# Side-chain recognition between a minibinder and a bacterial DUF1330 protein

The target was a bacterial DUF1330 domain-containing protein.

Target sequence: MATYLVGHIRIKDAILWQQYVDGVRESLRAFAAEVVFRGAKTAVLAGEHPYEQVVLIHFADQAMLQQWFSSQEYQSLIPLRDRAAEVMIASYEG

Starting minibinder sequence: SLQNKPAGEYTLEEYVEMALNAARRQAATAKSEEDRRRRFEFMMRIAEGNLFSEEVKEEVRRAFQ

Predicted starting complex, target first:
Amino acid sequence: MATYLVGHIRIKDAILWQQYVDGVRESLRAFAAEVVFRGAKTAVLAGEHPYEQVVLIHFADQAMLQQWFSSQEYQSLIPLRDRAAEVMIASYEG
Amino acid sequence: SLQNKPAGEYTLEEYVEMALNAARRQAATAKSEEDRRRRFEFMMRIAEGNLFSEEVKEEVRRAFQ
């Protein structure tokens, strides 16, 4: 079943964030993944949502997302990620 | 299924080990000189962006020799 990673981002350092984004692009090459949406929040229409940007990444299934997320290529980016931004990352099927 | 993991699950030393293992795999599976250069730049950006030591950066260089 098609699987989507949704990342919510509050950027702390824009230069480091771009480095992280470039690294993610490289780490995704082996996993048949596609960034299908990236955008800036314009408003909170209901509820609370403190993040500023969103990314949506498509994977063929949960196994592919899990393999990528647990890969050493991606995991080694995490200290850079955490210096660059505050994130909340979740996955969904549909 | 994938679950959220708390911040700081791995130590800095564990992230360094992951990066070095990734560098060795990236070097070993490169398909051309252009691909090898792109992978080297990728692994060096990880080391630099994470502020890894000069010793770790030297290990990355060594993996791509």
């Amino acid at each position: 079943m098609a699987t989507y990673l949704v990342g919510h981002i509050r950027i702390k350092d824009a230069i480091l964030w771009q480095q992280y984004v470039d690294g993610v692009r490289e780490s995704l090459r082996a996993f048949a993944a596609e960034v299908v949406f990236r955008g800036a929040k314009t408003a909170v229409l209901a509820g609370e949502h403190p993040y500023e940007q969103v990314v949506l990444i498509h994977f063929a299934d949960q196994a592919m997302l899990q393999q990528w997320f647990s890969s050493q290529e991606y995991q080694s980016l995490i200290p850079l990620r955490d210096r660059a931004a505050e994130v909340m990352i979740a996955s969904y099927e549909g | 299924s994938l679950q959220n993991k708390p911040a700081g699950e791995y130590t800095l030393e564990e992230y360094v080990e992951m990066a070095l293992n990734a560098a060795r795999r990236q070097a070993a599976t490169a398909k051309s000189e252009e691909d090898r250069r792109r992978r080297f730049e990728f692994m060096m950006r990880i080391a630099e962006g994470n502020l890894f030591s000069e010793e770790v950066k030297e290990e990355v260089r060594r993996a791509f020799q």

All structures and effects of sequence changes described here were predicted by computation, not measured.

## 1. Ala19→Leu, Ala22→Thr and Phe42→Gln

Against the target, Ala19→Leu, Ala22→Thr and Phe42→Gln together made for a far worse predicted binder, with no reliable pose. In the binder's first helix, Ala19 had grazed target Ser76, and Ala22 had rested against target Gln72 and Glu73. Phe42, in the second helix, had covered target Gly23, Glu26, Ser27 and Glu73. Polar groups at these packing positions may have been costly to bury, but no single change could be blamed.

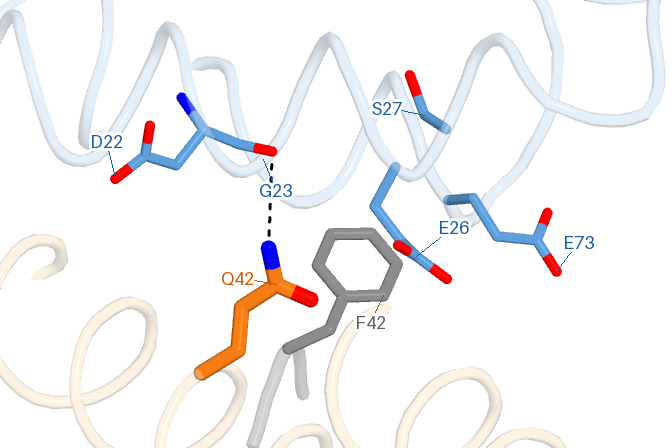
Phe42→Gln beside target Gly23, Glu26, Ser27 and Glu73, with the old side chain gray, the new one orange and target residues blue. In every panel, a dashed line is a polar contact in that particular model; a bond that most other predictions lack is treated as absent in the text.

## 2. Ala19→Ile and Ile46→Leu

The Ala19→Ile, Ile46→Leu form of the binder was predicted to grip the target far less tightly, and it could not be placed with confidence. Ile46, in the second helix, had packed against target Ser76 and Leu77. Leucine is similarly hydrophobic but branches farther from the backbone, which could have spoiled that fit. Isoleucine at the marginal position 19 might also have been responsible.

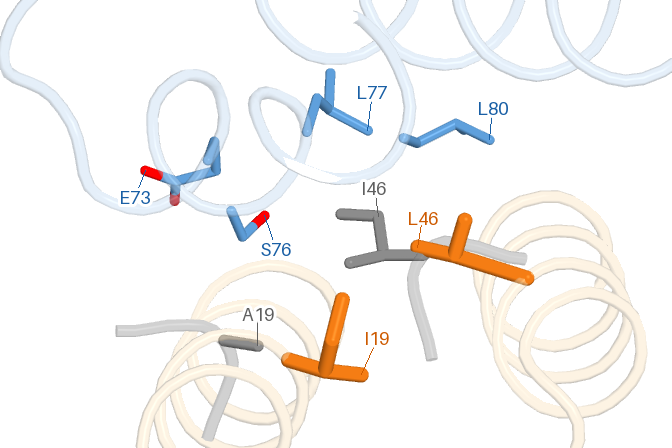
Ile46→Leu and Ala19→Ile near target Glu73, Ser76, Leu77 and Leu80.

## 3. Met18→Leu and Asn50→Val

With Met18→Leu and Asn50→Val, predicted binding weakened sharply, leaving no dependable model of the complex. Met18, in the first helix, had lain against target Gln72 and Gln75. Asn50, at the end of the second, had packed on target Pro79 and Leu80 and hydrogen-bonded to the backbone of target Ser76 and Leu80. Valine's side chain cannot form such bonds, but this mutant did not separate the two changes.

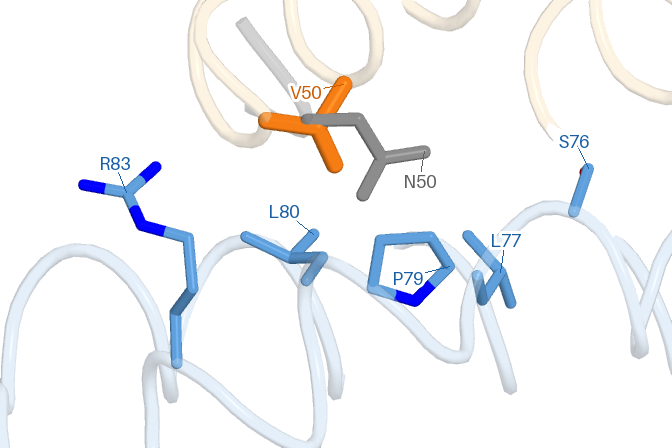
Asn50→Val near target Ser76, Pro79 and Leu80.

## 4. Asp35→Glu

Once Asp35→Glu was introduced, the modelled interaction weakened. Neither acid, at this position in the second helix, touched the target steadily. Elsewhere, binder Gln26, Arg38 and Phe42 lost their packing against target Glu73, Glu26 and Ser27, respectively. The cost of the longer side chain therefore appeared to be indirect.

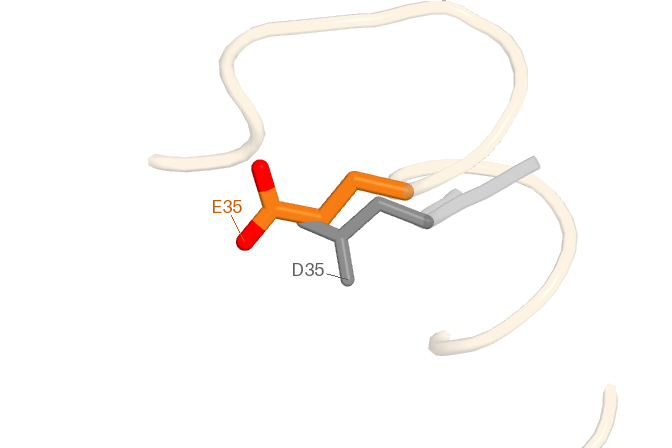
Asp35→Glu, with no target residue close enough to be drawn.

## 5. Met18→Leu

When the binder carried Met18→Leu alone, its predicted affinity fell steeply, and the pose again became uncertain. This change was thus sufficient to account for mutant 3. Methionine's slender, flexible chain probably fitted along target Gln72 and Gln75 in a way that branched leucine could not.

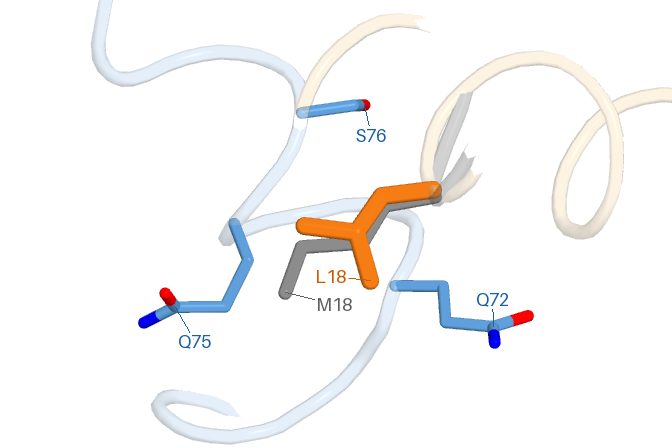
Met18→Leu beside target Gln72, Gln75 and Ser76.

## 6. Ala22→Val and Phe42→Leu

Relative to the parent sequence, still the starting design, Ala22→Val and Phe42→Leu made the predicted interaction stronger. Val22 kept alanine's contacts with target Gln72 and Glu73 while offering more nonpolar surface. Leu42 lay against target Asp22 and Glu26, giving up the ring's contacts with target Gly23, Ser27 and Glu73. Binder Asn21 gained a hydrogen bond to target Gln72, and binder Gln26 switched from target Glu73 to Glu26.

The pair may have let the helices seat better while keeping both positions hydrophobic. This mutant became the parent sequence.

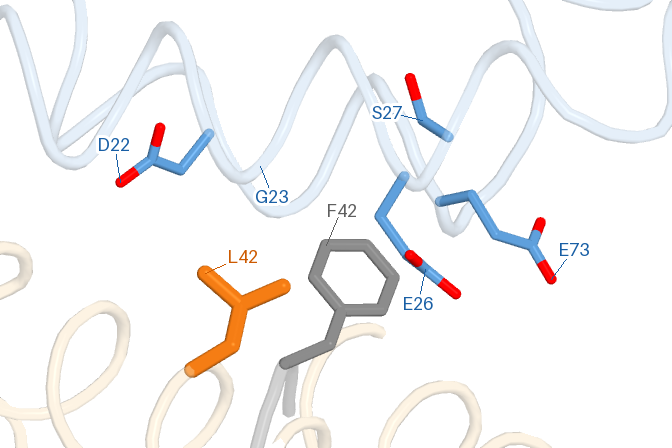
Phe42→Leu among target Asp22, Gly23, Glu26, Ser27 and Glu73.

## 7. Leu2→Asp, Arg38→Met and Arg45→Ala

Leu2→Asp, Arg38→Met and Arg45→Ala made for a worse predicted binder. Position 2, in the N-terminal loop, had no steady contact in either form. In the second helix, Met38 lost arginine's salt bridge to target Glu26, while Ala45 still touched target Gln19 but could not pair with target Asp22. Removing positive charge opposite this acidic patch was the likeliest cause.

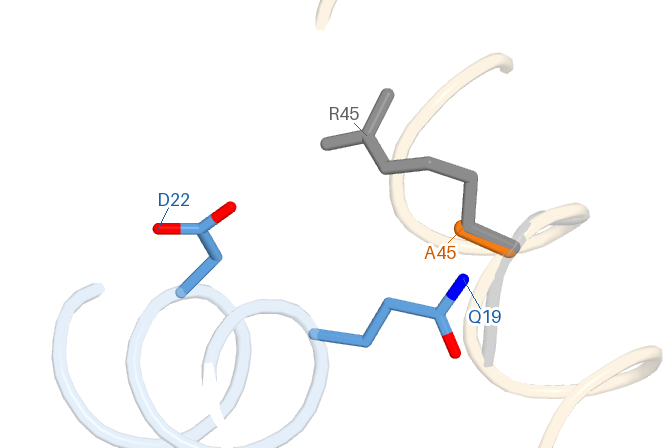
Arg45→Ala opposite target Gln19 and Asp22.

## 8. Lys5→Arg and Tyr15→Trp

The Lys5→Arg, Tyr15→Trp mutant was predicted to hold the target much less tightly. Arg5, in the N-terminal loop, merely brushed target Gln75. In the first helix, Tyr15 had packed against target Gln75, Ile78 and Pro79, whereas tryptophan met target Ser76 and Pro79. Binder Asn50 also lost its hydrogen bond to the target Ser76 backbone. The larger ring may have fitted poorly and disturbed its neighbours, although it was not tested alone.

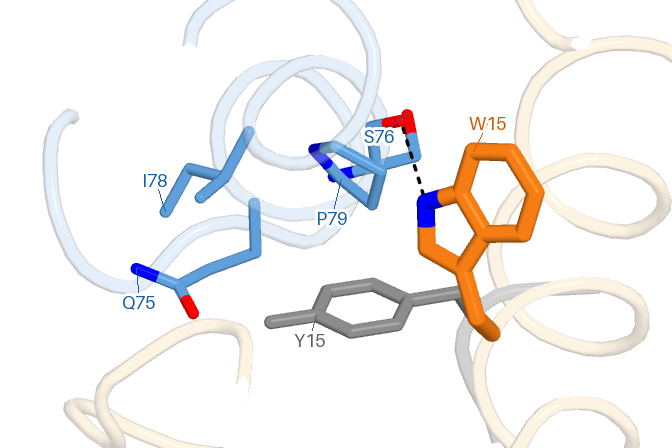
Tyr15→Trp near target Gln75, Ser76, Ile78 and Pro79.

## 9. Gln26→Tyr, Asn50→Val and Leu51→Gly

With Gln26→Tyr, Asn50→Val and Leu51→Gly, predicted binding improved. Tyr26, in the first helix, gave up glutamine's hydrogen bond to target Glu26 but packed against both that residue and target Glu73. Val50 lost asparagine's side-chain hydrogen bonds, kept its packing on target Pro79 and Leu80, and gained a backbone hydrogen bond to target Arg83. Gly51, in the following loop, retained little of leucine's contact with that arginine. Binder Asp35 also formed a salt bridge with target Arg29.

Broader aromatic packing and a nonpolar partner for the target's proline and leucine plausibly outweighed the lost bonds. All three changes passed into the parent sequence.

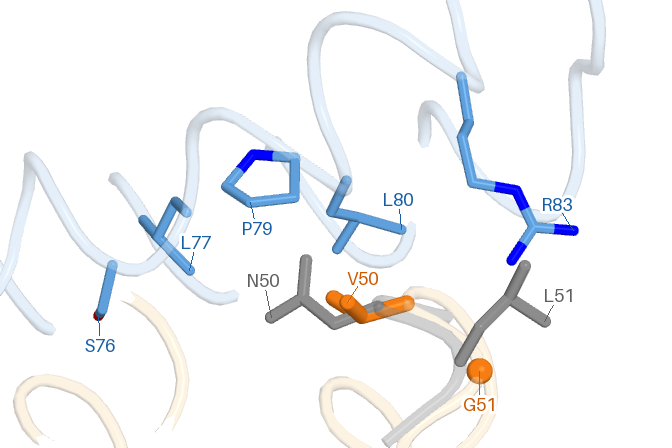
Asn50→Val and Leu51→Gly beside target Pro79, Leu80 and Arg83.

## 10. Tyr15→Met and Arg39→Phe

Once Tyr15→Met and Arg39→Phe were introduced, the computed interaction weakened greatly. Like tryptophan before it, Met15 met target Ser76 and Pro79 and lost target Gln75 and Ile78. Phe39, in the second helix, still lay against target Glu26 but lacked arginine's salt bridge to it. The pairing of binder Asp35 with target Arg29 also disappeared. Both poorer shape and lost charge could have contributed.

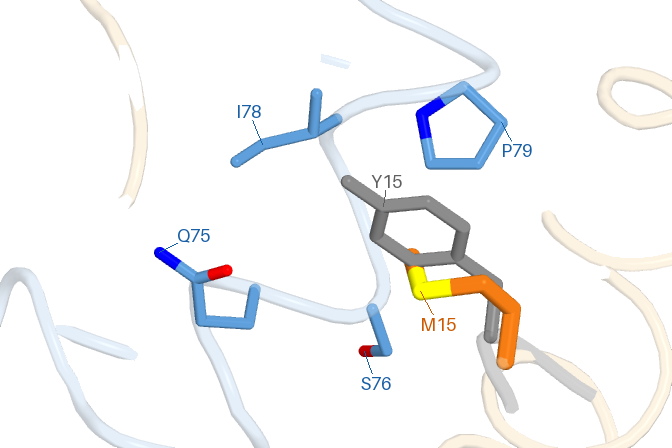
Tyr15→Met near target Gln75, Ser76, Ile78 and Pro79.

## 11. Phe52→Tyr

When the binder carried Phe52→Tyr, its predicted affinity rose. Phe52, in the loop after the second helix, had made no steady target contact. Tyrosine, which adds only a hydroxyl, just reached target Pro79, while binder Tyr15 lost its contact with target Gln75. These small shifts did not clearly explain the gain. The mutant became the parent sequence.

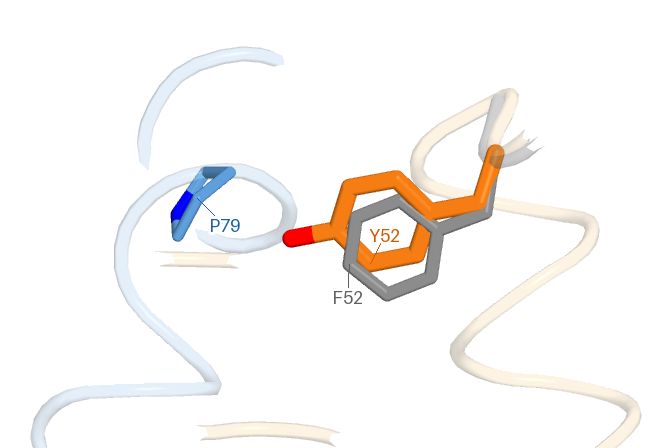
Phe52→Tyr beside target Pro79.

## 12. Ala7→Ser

Relative to the parent sequence, Ala7→Ser made the predicted interaction neither appreciably stronger nor weaker. Ala7, in the N-terminal loop, had packed against target Phe69, whereas the more polar serine only skimmed target Ile78 and Arg81. The contact with the ring evidently mattered little, and alanine was kept.

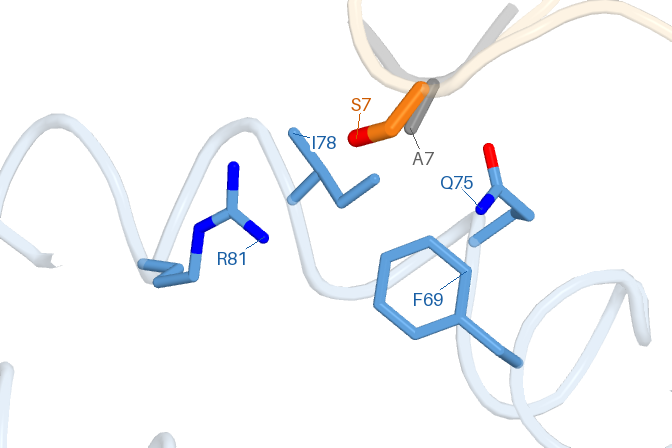
Ala7→Ser near target Phe69, Ile78 and Arg81.

## 13. Asp35→Glu in the current parent sequence

Against the target, Asp35→Glu now made for an essentially unchanged predicted binder. Glutamate lost aspartate's salt bridge to target Arg29 and remained near the like-charged target Glu26. Binder Arg39, however, was no longer close to target Arg29, so reduced repulsion may have offset the loss. The contrast with mutant 4 showed that a change's effect could depend on the surrounding sequence. Aspartate stayed.

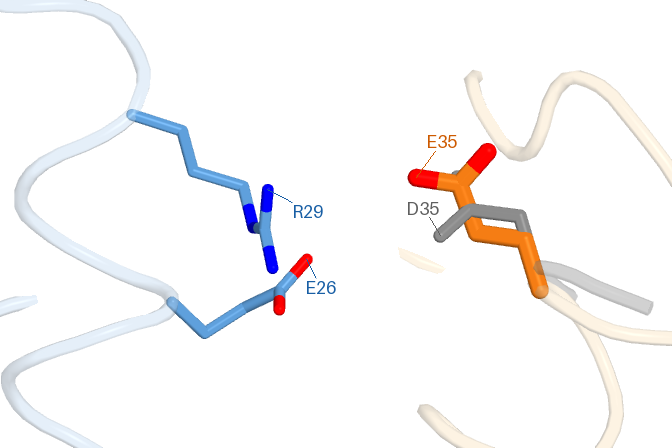
Asp35→Glu opposite target Glu26 and Arg29.

## 14. Ala7→Val

The Ala7→Val form was predicted to grip the target about as tightly as the parent sequence did. Valine preserved the contact with target Phe69, but its extra methyl groups found no new partner. As with serine, this loop position seemed permissive, and the change was not carried forward.

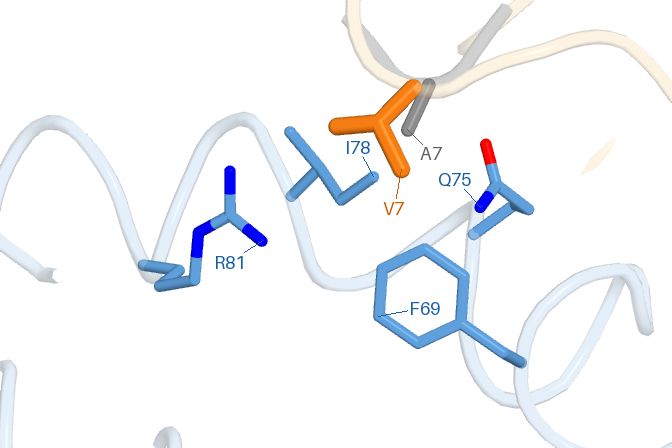
Ala7→Val near target Phe69, Gln75 and Ile78.

## 15. Met18→Gln, Arg39→Asn and Gly49→Asn

With Met18→Gln, Arg39→Asn and Gly49→Asn, predicted binding weakened greatly. Gln18 kept target Gln72 but traded target Gln75 for Ser76, hydrogen-bonding to its backbone. Asn39 replaced the salt bridge to target Glu26 with a hydrogen bond. Asn49, late in the second helix, kept glycine's backbone bond to target Arg83 and also touched target Leu16. The new contacts apparently could not compensate for losing methionine's fit or arginine's charge, though the individual effects were unresolved.

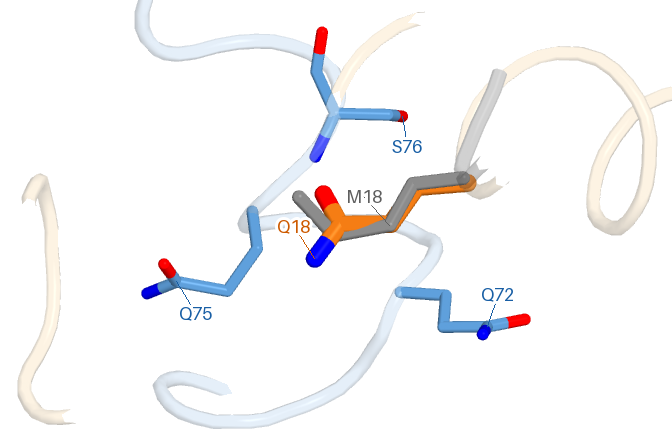
Met18→Gln beside target Gln72, Gln75 and Ser76.

## 16. Val50→Trp

Once Val50→Trp was introduced, the modelled interaction weakened. Tryptophan kept the packing on target Pro79 and the backbone bond to target Arg83, but leaned against that arginine instead of target Leu80. Binder Arg45 formed a salt bridge with target Asp22, and binder Tyr15 regained target Gln75, yet these did not make up the difference. The site seemed better suited to a compact side chain.

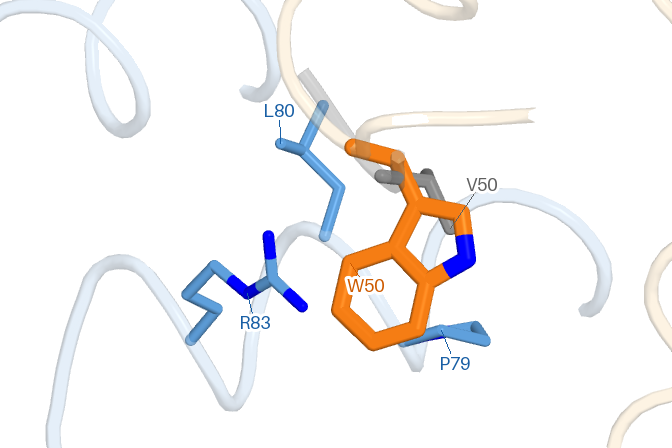
Val50→Trp among target Pro79, Leu80 and Arg83.

## 17. Leu2→Ile, Ala19→Phe and Arg25→His

When the binder carried Leu2→Ile, Ala19→Phe and Arg25→His, its predicted affinity held roughly steady. Ile2 lost leucine's faint contact with target Gln72, and Phe19 grazed target Ser76 just as alanine had. Bulk at position 19 was therefore not a sufficient explanation for mutants 1 and 2. His25, in the first helix, gave up arginine's hydrogen bond and packing with target Gln72 and its salt bridge to target Glu73. Those interactions were either dispensable or offset by the other changes. The parent sequence was retained.

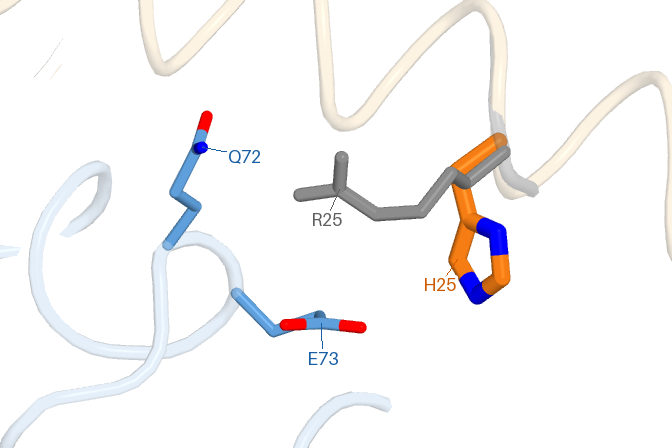
Arg25→His opposite target Gln72 and Glu73.

## 18. Tyr15→Ile and Val50→Phe

Relative to the parent sequence, Tyr15→Ile and Val50→Phe made the predicted interaction weaker. Ile15 kept target Pro79 but exchanged target Ile78 for Ser76, as the other replacements for tyrosine had. Phe50 preserved valine's contacts with target Pro79, Leu80 and Arg83. The lost contact with target Ile78 offered the more direct explanation, although bulk at position 50 may also have counted.

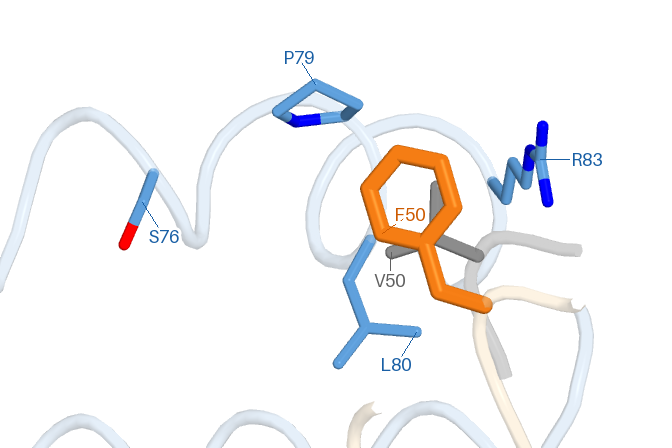
Val50→Phe near target Pro79, Leu80 and Arg83.

## What the predictions favored

The best design was mutant 11, which carried Ala22→Val, Gln26→Tyr, Phe42→Leu, Asn50→Val, Leu51→Gly and Phe52→Tyr. It was predicted to bind far better than the starting design, with a confidently modelled interface.

Final sequence: SLQNKPAGEYTLEEYVEMALNVARRYAATAKSEEDRRRRFELMMRIAEGVGYSEEVKEEVRRAFQ

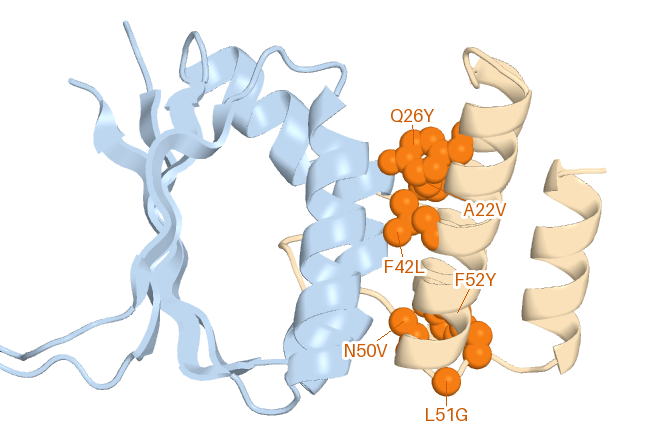
The whole final complex, with the target pale blue, the binder pale orange and side chains that differ from the start as orange spheres.

Along the target's helical stretch from Gln72 to Arg83, the predictions favored closely fitted, largely nonpolar side chains. Flexible Met18 lay against target Gln72 and Gln75, Tyr15 against target Ile78 and Pro79, and Val22 against target Gln72 and Glu73. Ile46 and compact Val50 covered target Leu77, Pro79 and Leu80, while the binder backbone at positions 49 and 50 hydrogen-bonded to target Arg83. Tyrosine was preferred to phenylalanine at nearby position 52.

Around target Asp22 and Glu26, the predictions favored packing by binder Leu42 and Tyr26, with positive charge from Arg38 and Arg39 facing the glutamate. This evidence came from combined changes. Binder positions 7 and, in the later parent sequence, 35 tolerated modest variation.

The clearest changes to avoid were leucine at binder position 18 and tryptophan at 50. Mutants that replaced Tyr15 or removed the arginines facing target Glu26 were also consistently predicted to bind more weakly, although each carried other changes.